# Designing a minibinder against UPF0122 protein GX229_07840

A binder at this site had to cover a long, largely hydrophobic stretch of helices while accommodating the charged side chains scattered along it. The target was the UPF0122 protein GX229_07840 from Syntrophomonadaceae, and the binder was a 69-residue design with two helices. All structures and outcomes here were computed, and none was checked by experiment.

Target sequence: MIEKTEKIIMLKDFYGPLLTEKQQDVLNLYYENDWSLSEIADSMKISRQGVHDLIKRAELSLLDYEQRLGLLERFSLTRDCLEQVFALLQGKNSIEEAQIDKVLKLLREVDKLI

Starting binder: MSKKRKKEKLEEVLKELIELEERNKEKIKEKVFAFGGNDSGEQATEVYNYYSRKFSKLVDELKELIKKQ

In silico complex, binder last:
């Protein structure tokens, strides 16, 4: 299970340019700088509820972008396939051809996510 | 598996990785840029460029690993 925080940070890295500046700022303060809602509210001169709403709206926008574009999923599945190769090369056991063939099959399945 | 066969299979993985991006490059661009509209063309470019850089980094990592075999 990908932690919500890690997933939101990754989505922000991919899709941040599509957010408003306020949305980008609030996500940076909350997720990157670990500011409390109260601290953000003081800084942005809005209510604590306003900060909460802005964060939730930004998160929903990121999830909608990913639902439509799928860039994080495509990258993550590709990286996961390659991590299997990396792990096999670092392991104590000899590498079996079938293990690499499985990775090739998985890479071809990524092709279908467009 | 022999060292030679291992390297051949790893080169096959590298080839598939590179071809995966090349086969889908224009389709991914079209999806990203259609999403952005007129005023967000610069923003769509940033989104695609970030994705492209992340993918290229994976290719480079695999290339370096193969060199060490």

Each round altered the working design, the best binder up to that point. Replaced residues belong to the binder, and their contact partners to the target.

## The acidic patch and the hydrophobic face

Round 1 made the replacements K9R and K31R. Binder Lys9 had formed salt bridges with target Glu97 and Asp101 and touched Ile100, while Lys31 lay against Leu69. Predicted binding was stronger, and both replacements were kept. Arg9 retained the salt bridges, and Arg31 added a hydrogen bond to the Leu69 backbone and contact with the like-charged Arg74. Arginine's reach and extra hydrogen-bond donors may have helped at either position.

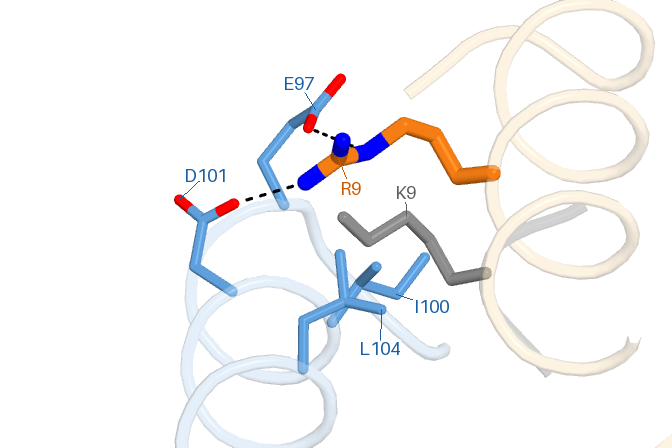
K9R beside target Glu97, Ile100 and Asp101, with the old side chain gray, the new one orange and target residues blue. Dashes in these pictures mark polar contacts in a single prediction; the description keeps to bonds found in a majority of the models.

Round 2 combined R9K, L17F, E46M and L62Q. Arg9 had bridged the acidic pair, Leu17 touched Leu107, Glu46 touched Pro17, and Leu62 covered Val85 and Phe86. The variant scored far below the working design. Lys9 lacked the Glu97 bridge, Phe17 extended to Leu82 and Val85, and Gln62 hydrogen-bonded to the target backbone. Crowding by the ring, or an amide among hydrophobic groups, could have outweighed the added contacts.

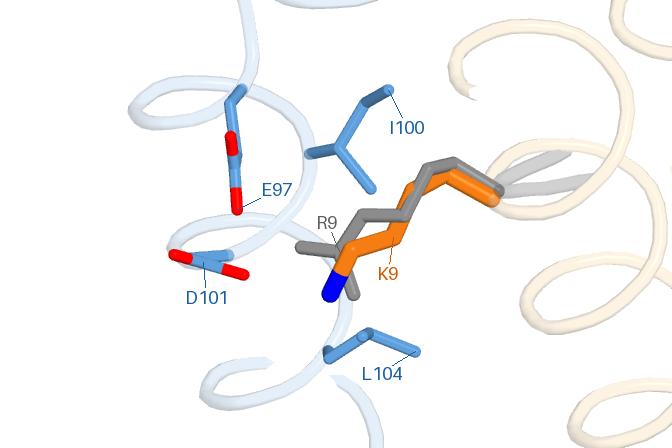
R9K near target Glu97, Ile100 and Asp101.

Round 3 paired E22A, at a position with no lasting target contact, with L62V, over Val85 and Phe86. Predicted binding was essentially unchanged, and neither was adopted. Val62 only grazed the hydrophobic face, suggesting that leucine's full length was dispensable.

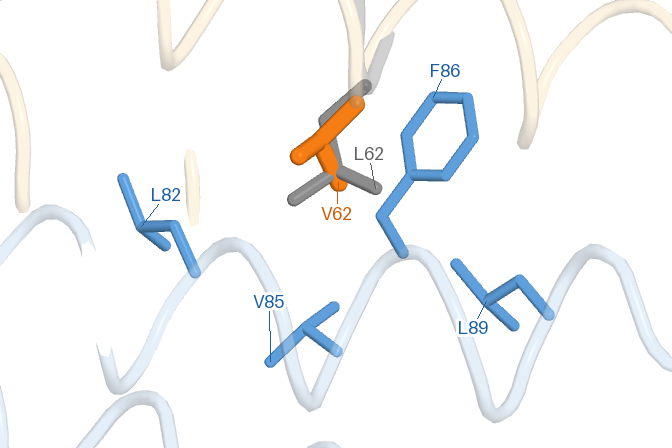
L62V with target Leu82, Val85, Phe86 and Leu89.

Round 4 introduced R5S, F35S, Q43G and L65A. Arg5 had paired with Glu97, Phe35 rested on Tyr65, Arg68 and Leu69, Gln43 hydrogen-bonded to the Pro17 backbone, and Leu65 met Phe86, Leu89 and Gln90. This was a poorer predicted binder. The first three positions lost most or all of their contact, and Ala65 no longer reached Gln90, so several small losses may have added up.

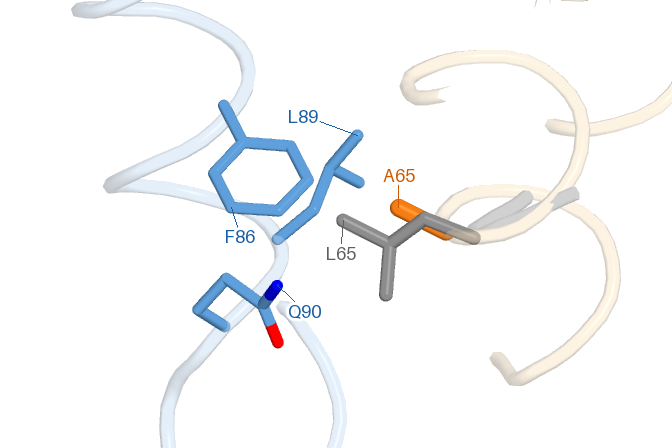
L65A against target Phe86, Leu89 and Gln90.

In round 5, K6A and E12K replaced residues touching Ile95 and Leu104, respectively. The variant scored about level with the working design and was set aside. Neither new side chain held a steady contact, which suggested that the old contacts were peripheral.

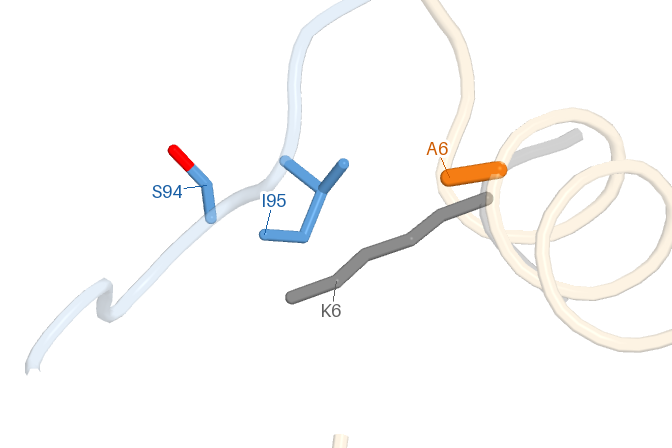
K6A beside target Ser94 and Ile95.

## The target's C-terminal helix and the binder's loop

Round 6 brought E16D, L20W, R23M and E46H. Glu16 and Arg23 had formed salt bridges with Arg108 and Asp111, Leu20 sat against Leu107, Val110 and Asp111, and Glu46 met Pro17. Predicted binding was much weaker. Asp16 kept its bridge and His46 its contact, but Met23 gave up the ion pair, and Trp20 left Leu107 while spreading to Thr78, Leu82 and Ile114. An oversized indole and the missing charge were both plausible causes.

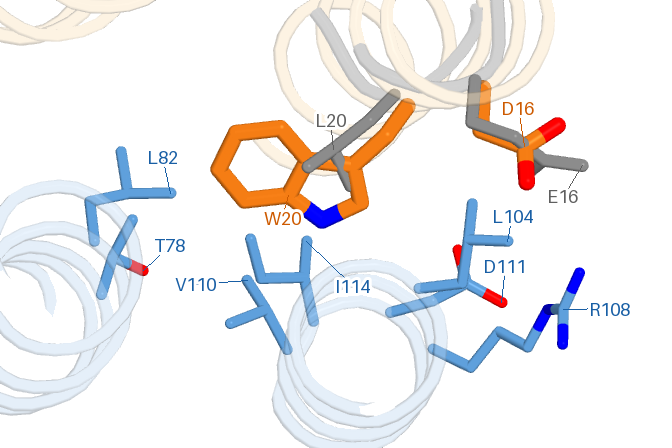
L20W and E16D among target Thr78, Leu82, Arg108, Val110, Asp111 and Ile114.

Round 7 tried R9K, K27E, V32A and L65F. Arg9 had held the acidic pair, Lys27 touched Ile114, Val32 touched Leu71, and Leu65 lay on Phe86, Leu89 and Gln90. The result was a far poorer predicted binder. Lys9 kept both bridges, but Glu27 and Ala32 lost contact, and Phe65 moved to target residues Lys92 through Ile95. Disrupted packing seemed the likeliest cost.

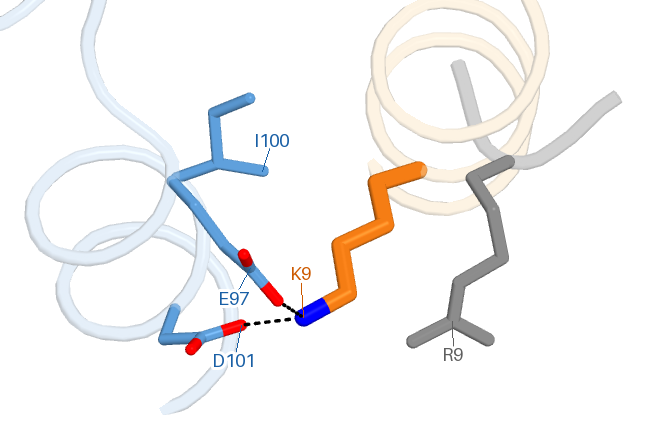
R9K near target Glu97, Ile100 and Asp101, with the old binder superimposed on the new pose.

Round 8 made R5E, K7R, R9M and F35L. Arg5 and Arg9 had engaged the acidic patch, Lys7 had no regular partner, and Phe35 covered Tyr65, Arg68 and Leu69. It scored below the working design. The salt bridges from positions 5 and 9 vanished, Arg7 stayed free, and Leu35 missed Arg68. Removing positive charge opposite the acids probably contributed.

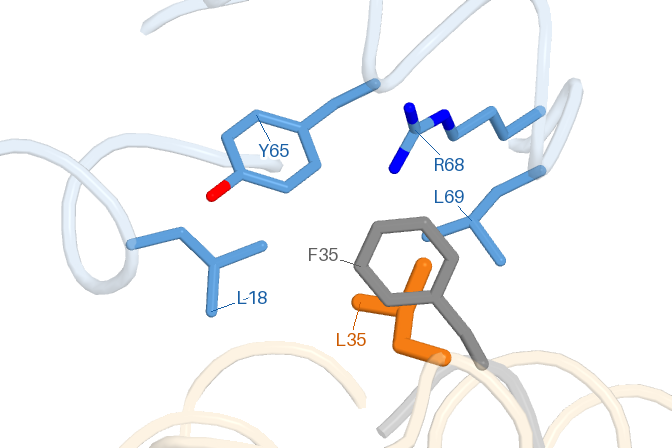
F35L with target Leu18, Tyr65, Arg68 and Leu69.

Round 9 combined E12A, V13F, F35Y and Y51L. Glu12 had touched Leu104, Val13 met Val103 and Leu104, Phe35 lay near Leu69, and Tyr51 contacted Phe14 and Phe75. Predicted binding was far weaker. The binder could not be placed reliably, so no contacts were available to explain the result.

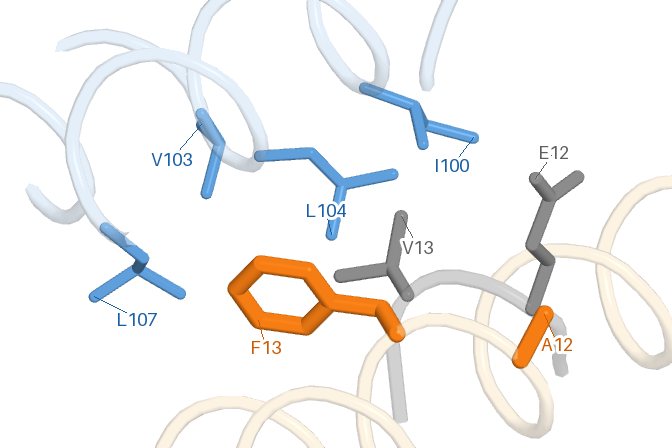
V13F and E12A with target Ile100, Val103, Leu104 and Leu107.

## From target Phe14 to the acidic patch

Round 10 introduced R23K, Y50F, Y51A and L62V. Arg23 had paired with Asp111, Tyr50 lay on Asp13 and Phe14, Tyr51 on Phe14 and Phe75, and Leu62 on Val85 and Phe86. This was a better predicted binder and became the working design. Lys23 kept the salt bridge and added contact with Ile114, Phe50 retained its partners, Ala51 touched Phe14, and Val62 touched Val85. Binder Lys54 also reached target Phe14. Trimming the tyrosines may have improved the fit there, although no replacement was tested alone.

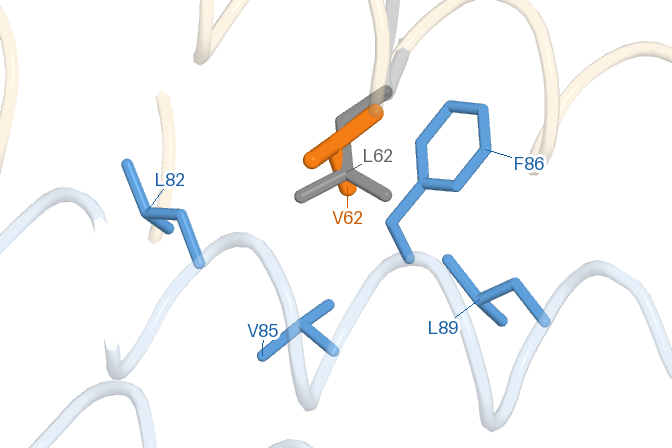
L62V beside target Leu82, Val85, Phe86 and Leu89.

Round 11 paired R9K with R31D. Arg9 had bridged both acids, while Arg31 now lay against Arg74 and hydrogen-bonded to the Ile114 backbone. The pair scored below the new working design. Lys9 kept both bridges, and Asp31 formed one with Arg74 but lost the backbone bond. Complementary charge apparently did not make up for what the two arginines had supplied.

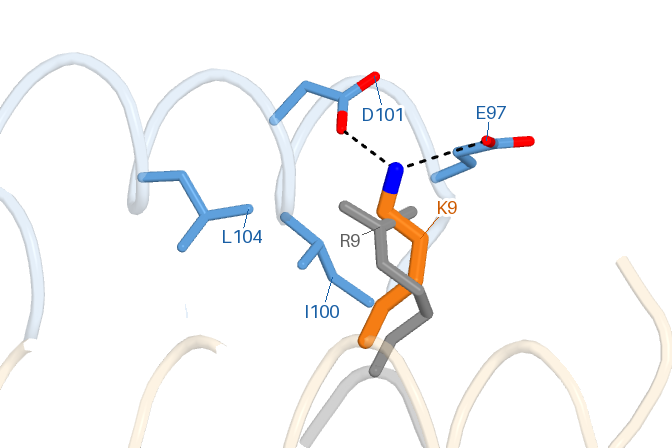
R9K facing target Glu97, Ile100, Asp101 and Leu104.

Round 12 tried L10Q, E12H, D39N and E61D. Leu10 had touched Ile100, Glu12 met Leu104, Asp39 brushed Leu18, and Glu61 rested on Phe86. A much poorer predicted binder resulted. Gln10 shifted to Ile95, His12 stayed on Leu104, Asn39 had no steady partner, and Asp61 scarcely reached Phe86. Binder Arg9 also lost its Glu97 bridge. Reduced cover of target Ile100 and Phe86 may have mattered.

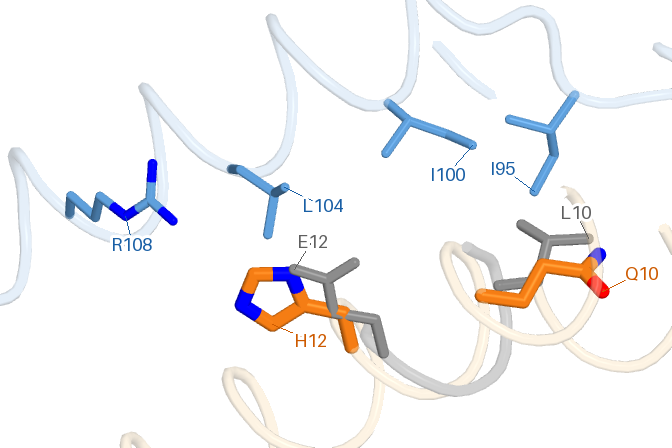
L10Q and E12H near target Ile95, Ile100, Leu104 and Arg108.

In round 13, R5E and R9M replaced the arginines that paired with Glu97 and, for Arg9, with Asp101 too. Predicted binding was weaker. Met9 still touched Glu97 and Ile100, but Glu5 disengaged and neither made a salt bridge. As in round 8, this pointed to a preference for positive charge opposite the patch.

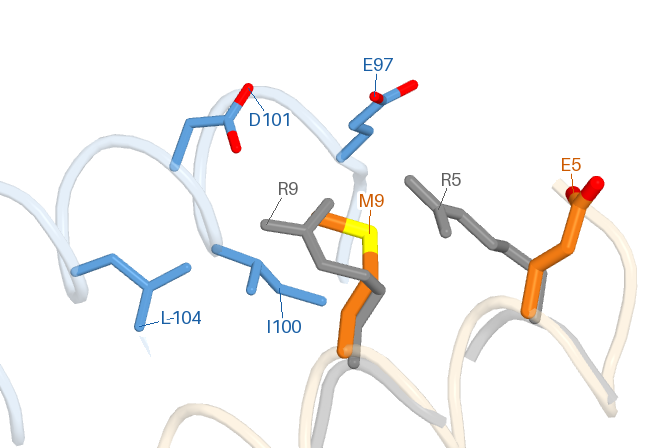
R9M and R5E opposite target Glu97, Ile100 and Asp101.

## Around target Arg74 and Ile114

Round 14 made R31F and Q69A. Arg31 and Gln69 had hydrogen-bonded to the backbones of Ile114 and Leu89, respectively. The variant scored below the working design. Phe31 settled on target Leu69, and Ala69 only skimmed Ile95. Neither new side chain could donate a hydrogen bond, a possible source of the loss.

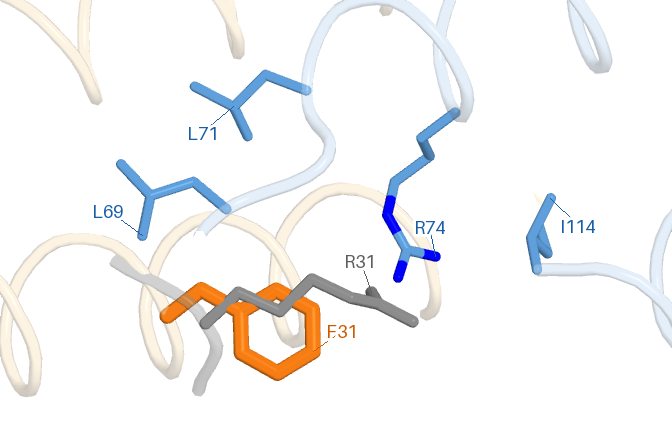
R31F among target Leu69, Leu71, Arg74 and Ile114.

Round 15 combined R9N, I28E, R31M and D39L. Arg9 had bridged the acids, Ile28 touched Leu71, Arg31 met Arg74 and Ile114, and Asp39 grazed Leu18. Predicted binding stayed about the same, and the working design was retained. Asn9 lost both bridges, but Glu28 paired with Arg74, Met31 lay against it without repulsion, and Leu39 contacted Leu18. These gains may have offset the losses, so neither arginine appeared indispensable.

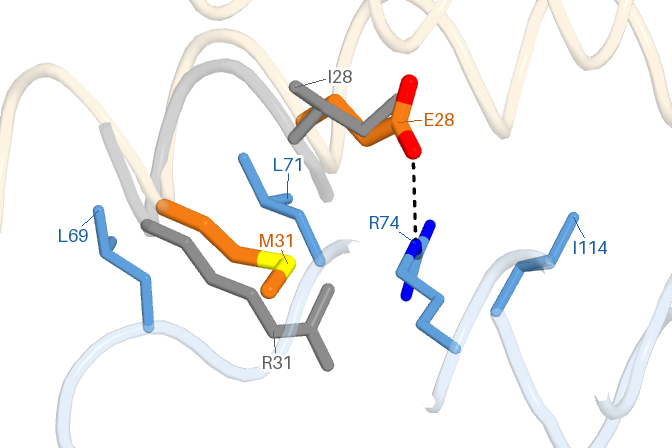
R31M and I28E with target Leu69, Leu71, Arg74 and Ile114.

Round 16 introduced R9L, L17F, N24F and E46S. Arg9 had engaged the acidic pair, Leu17 touched Leu107, Asn24 touched Ile114, and Glu46 touched Pro17. It scored far below the working design. Leu9 made no salt bridges, Phe17 added Leu82 and Val85, Phe24 added Arg74, and Ser46 stayed on Pro17. Lost charge or aromatic crowding could have been responsible, echoing round 2.

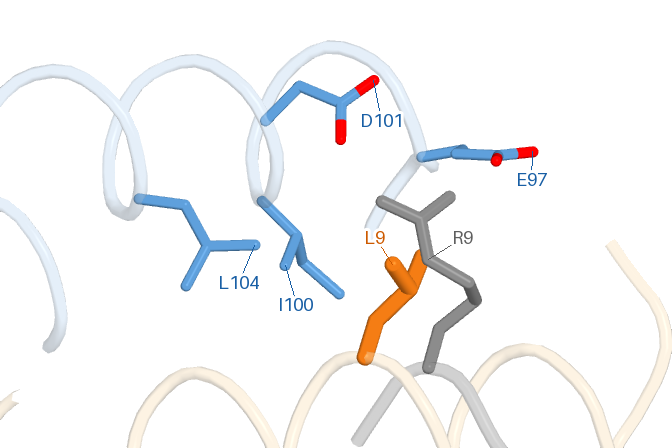
R9L beside target Glu97, Ile100, Asp101 and Leu104.

## The whole interface

The best design came from round 10. It carried K9R, R23K, K31R, Y50F, Y51A and L62V, had a confidently modelled interface, and was a better predicted binder than the start.

Final binder: MSKKRKKERLEEVLKELIELEEKNKEKIKERVFAFGGNDSGEQATEVYNFASRKFSKLVDEVKELIKKQ

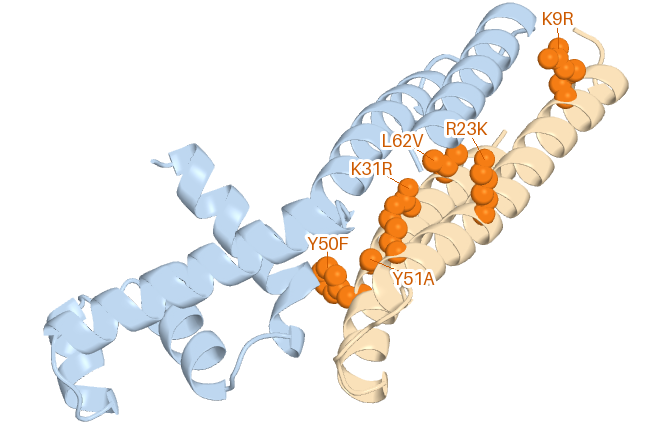
The final complex, with the target pale blue, the binder pale orange and side chains that differ from the start as orange spheres.

The predictions favored moderately sized aliphatic side chains at binder positions 10, 13, 17 and 20, along the target's C-terminal helix, and at 62 and 65, around target Val85 and Leu89. Binder Val47, Phe55 and Leu58 extended this hydrophobic surface but were never varied. Opposite target Phe14, the preferred combination had phenylalanine at 50 and alanine at 51.

Around that core, they favored positive residues at binder positions 5 and 9, facing target Glu97 and Asp101, and at 23, facing Asp111. Arginine at 31 offered a hydrogen bond to the target backbone, although a design with glutamate at 28 and other changes scored similarly without it.

The predictions argued against aromatic bulk at binder positions 13, 17, 20, 24 and 65, glutamine at 10 or 62, and removing salt bridges without compensation. Each of these warnings came from replacements made in groups, so none was established for one position alone.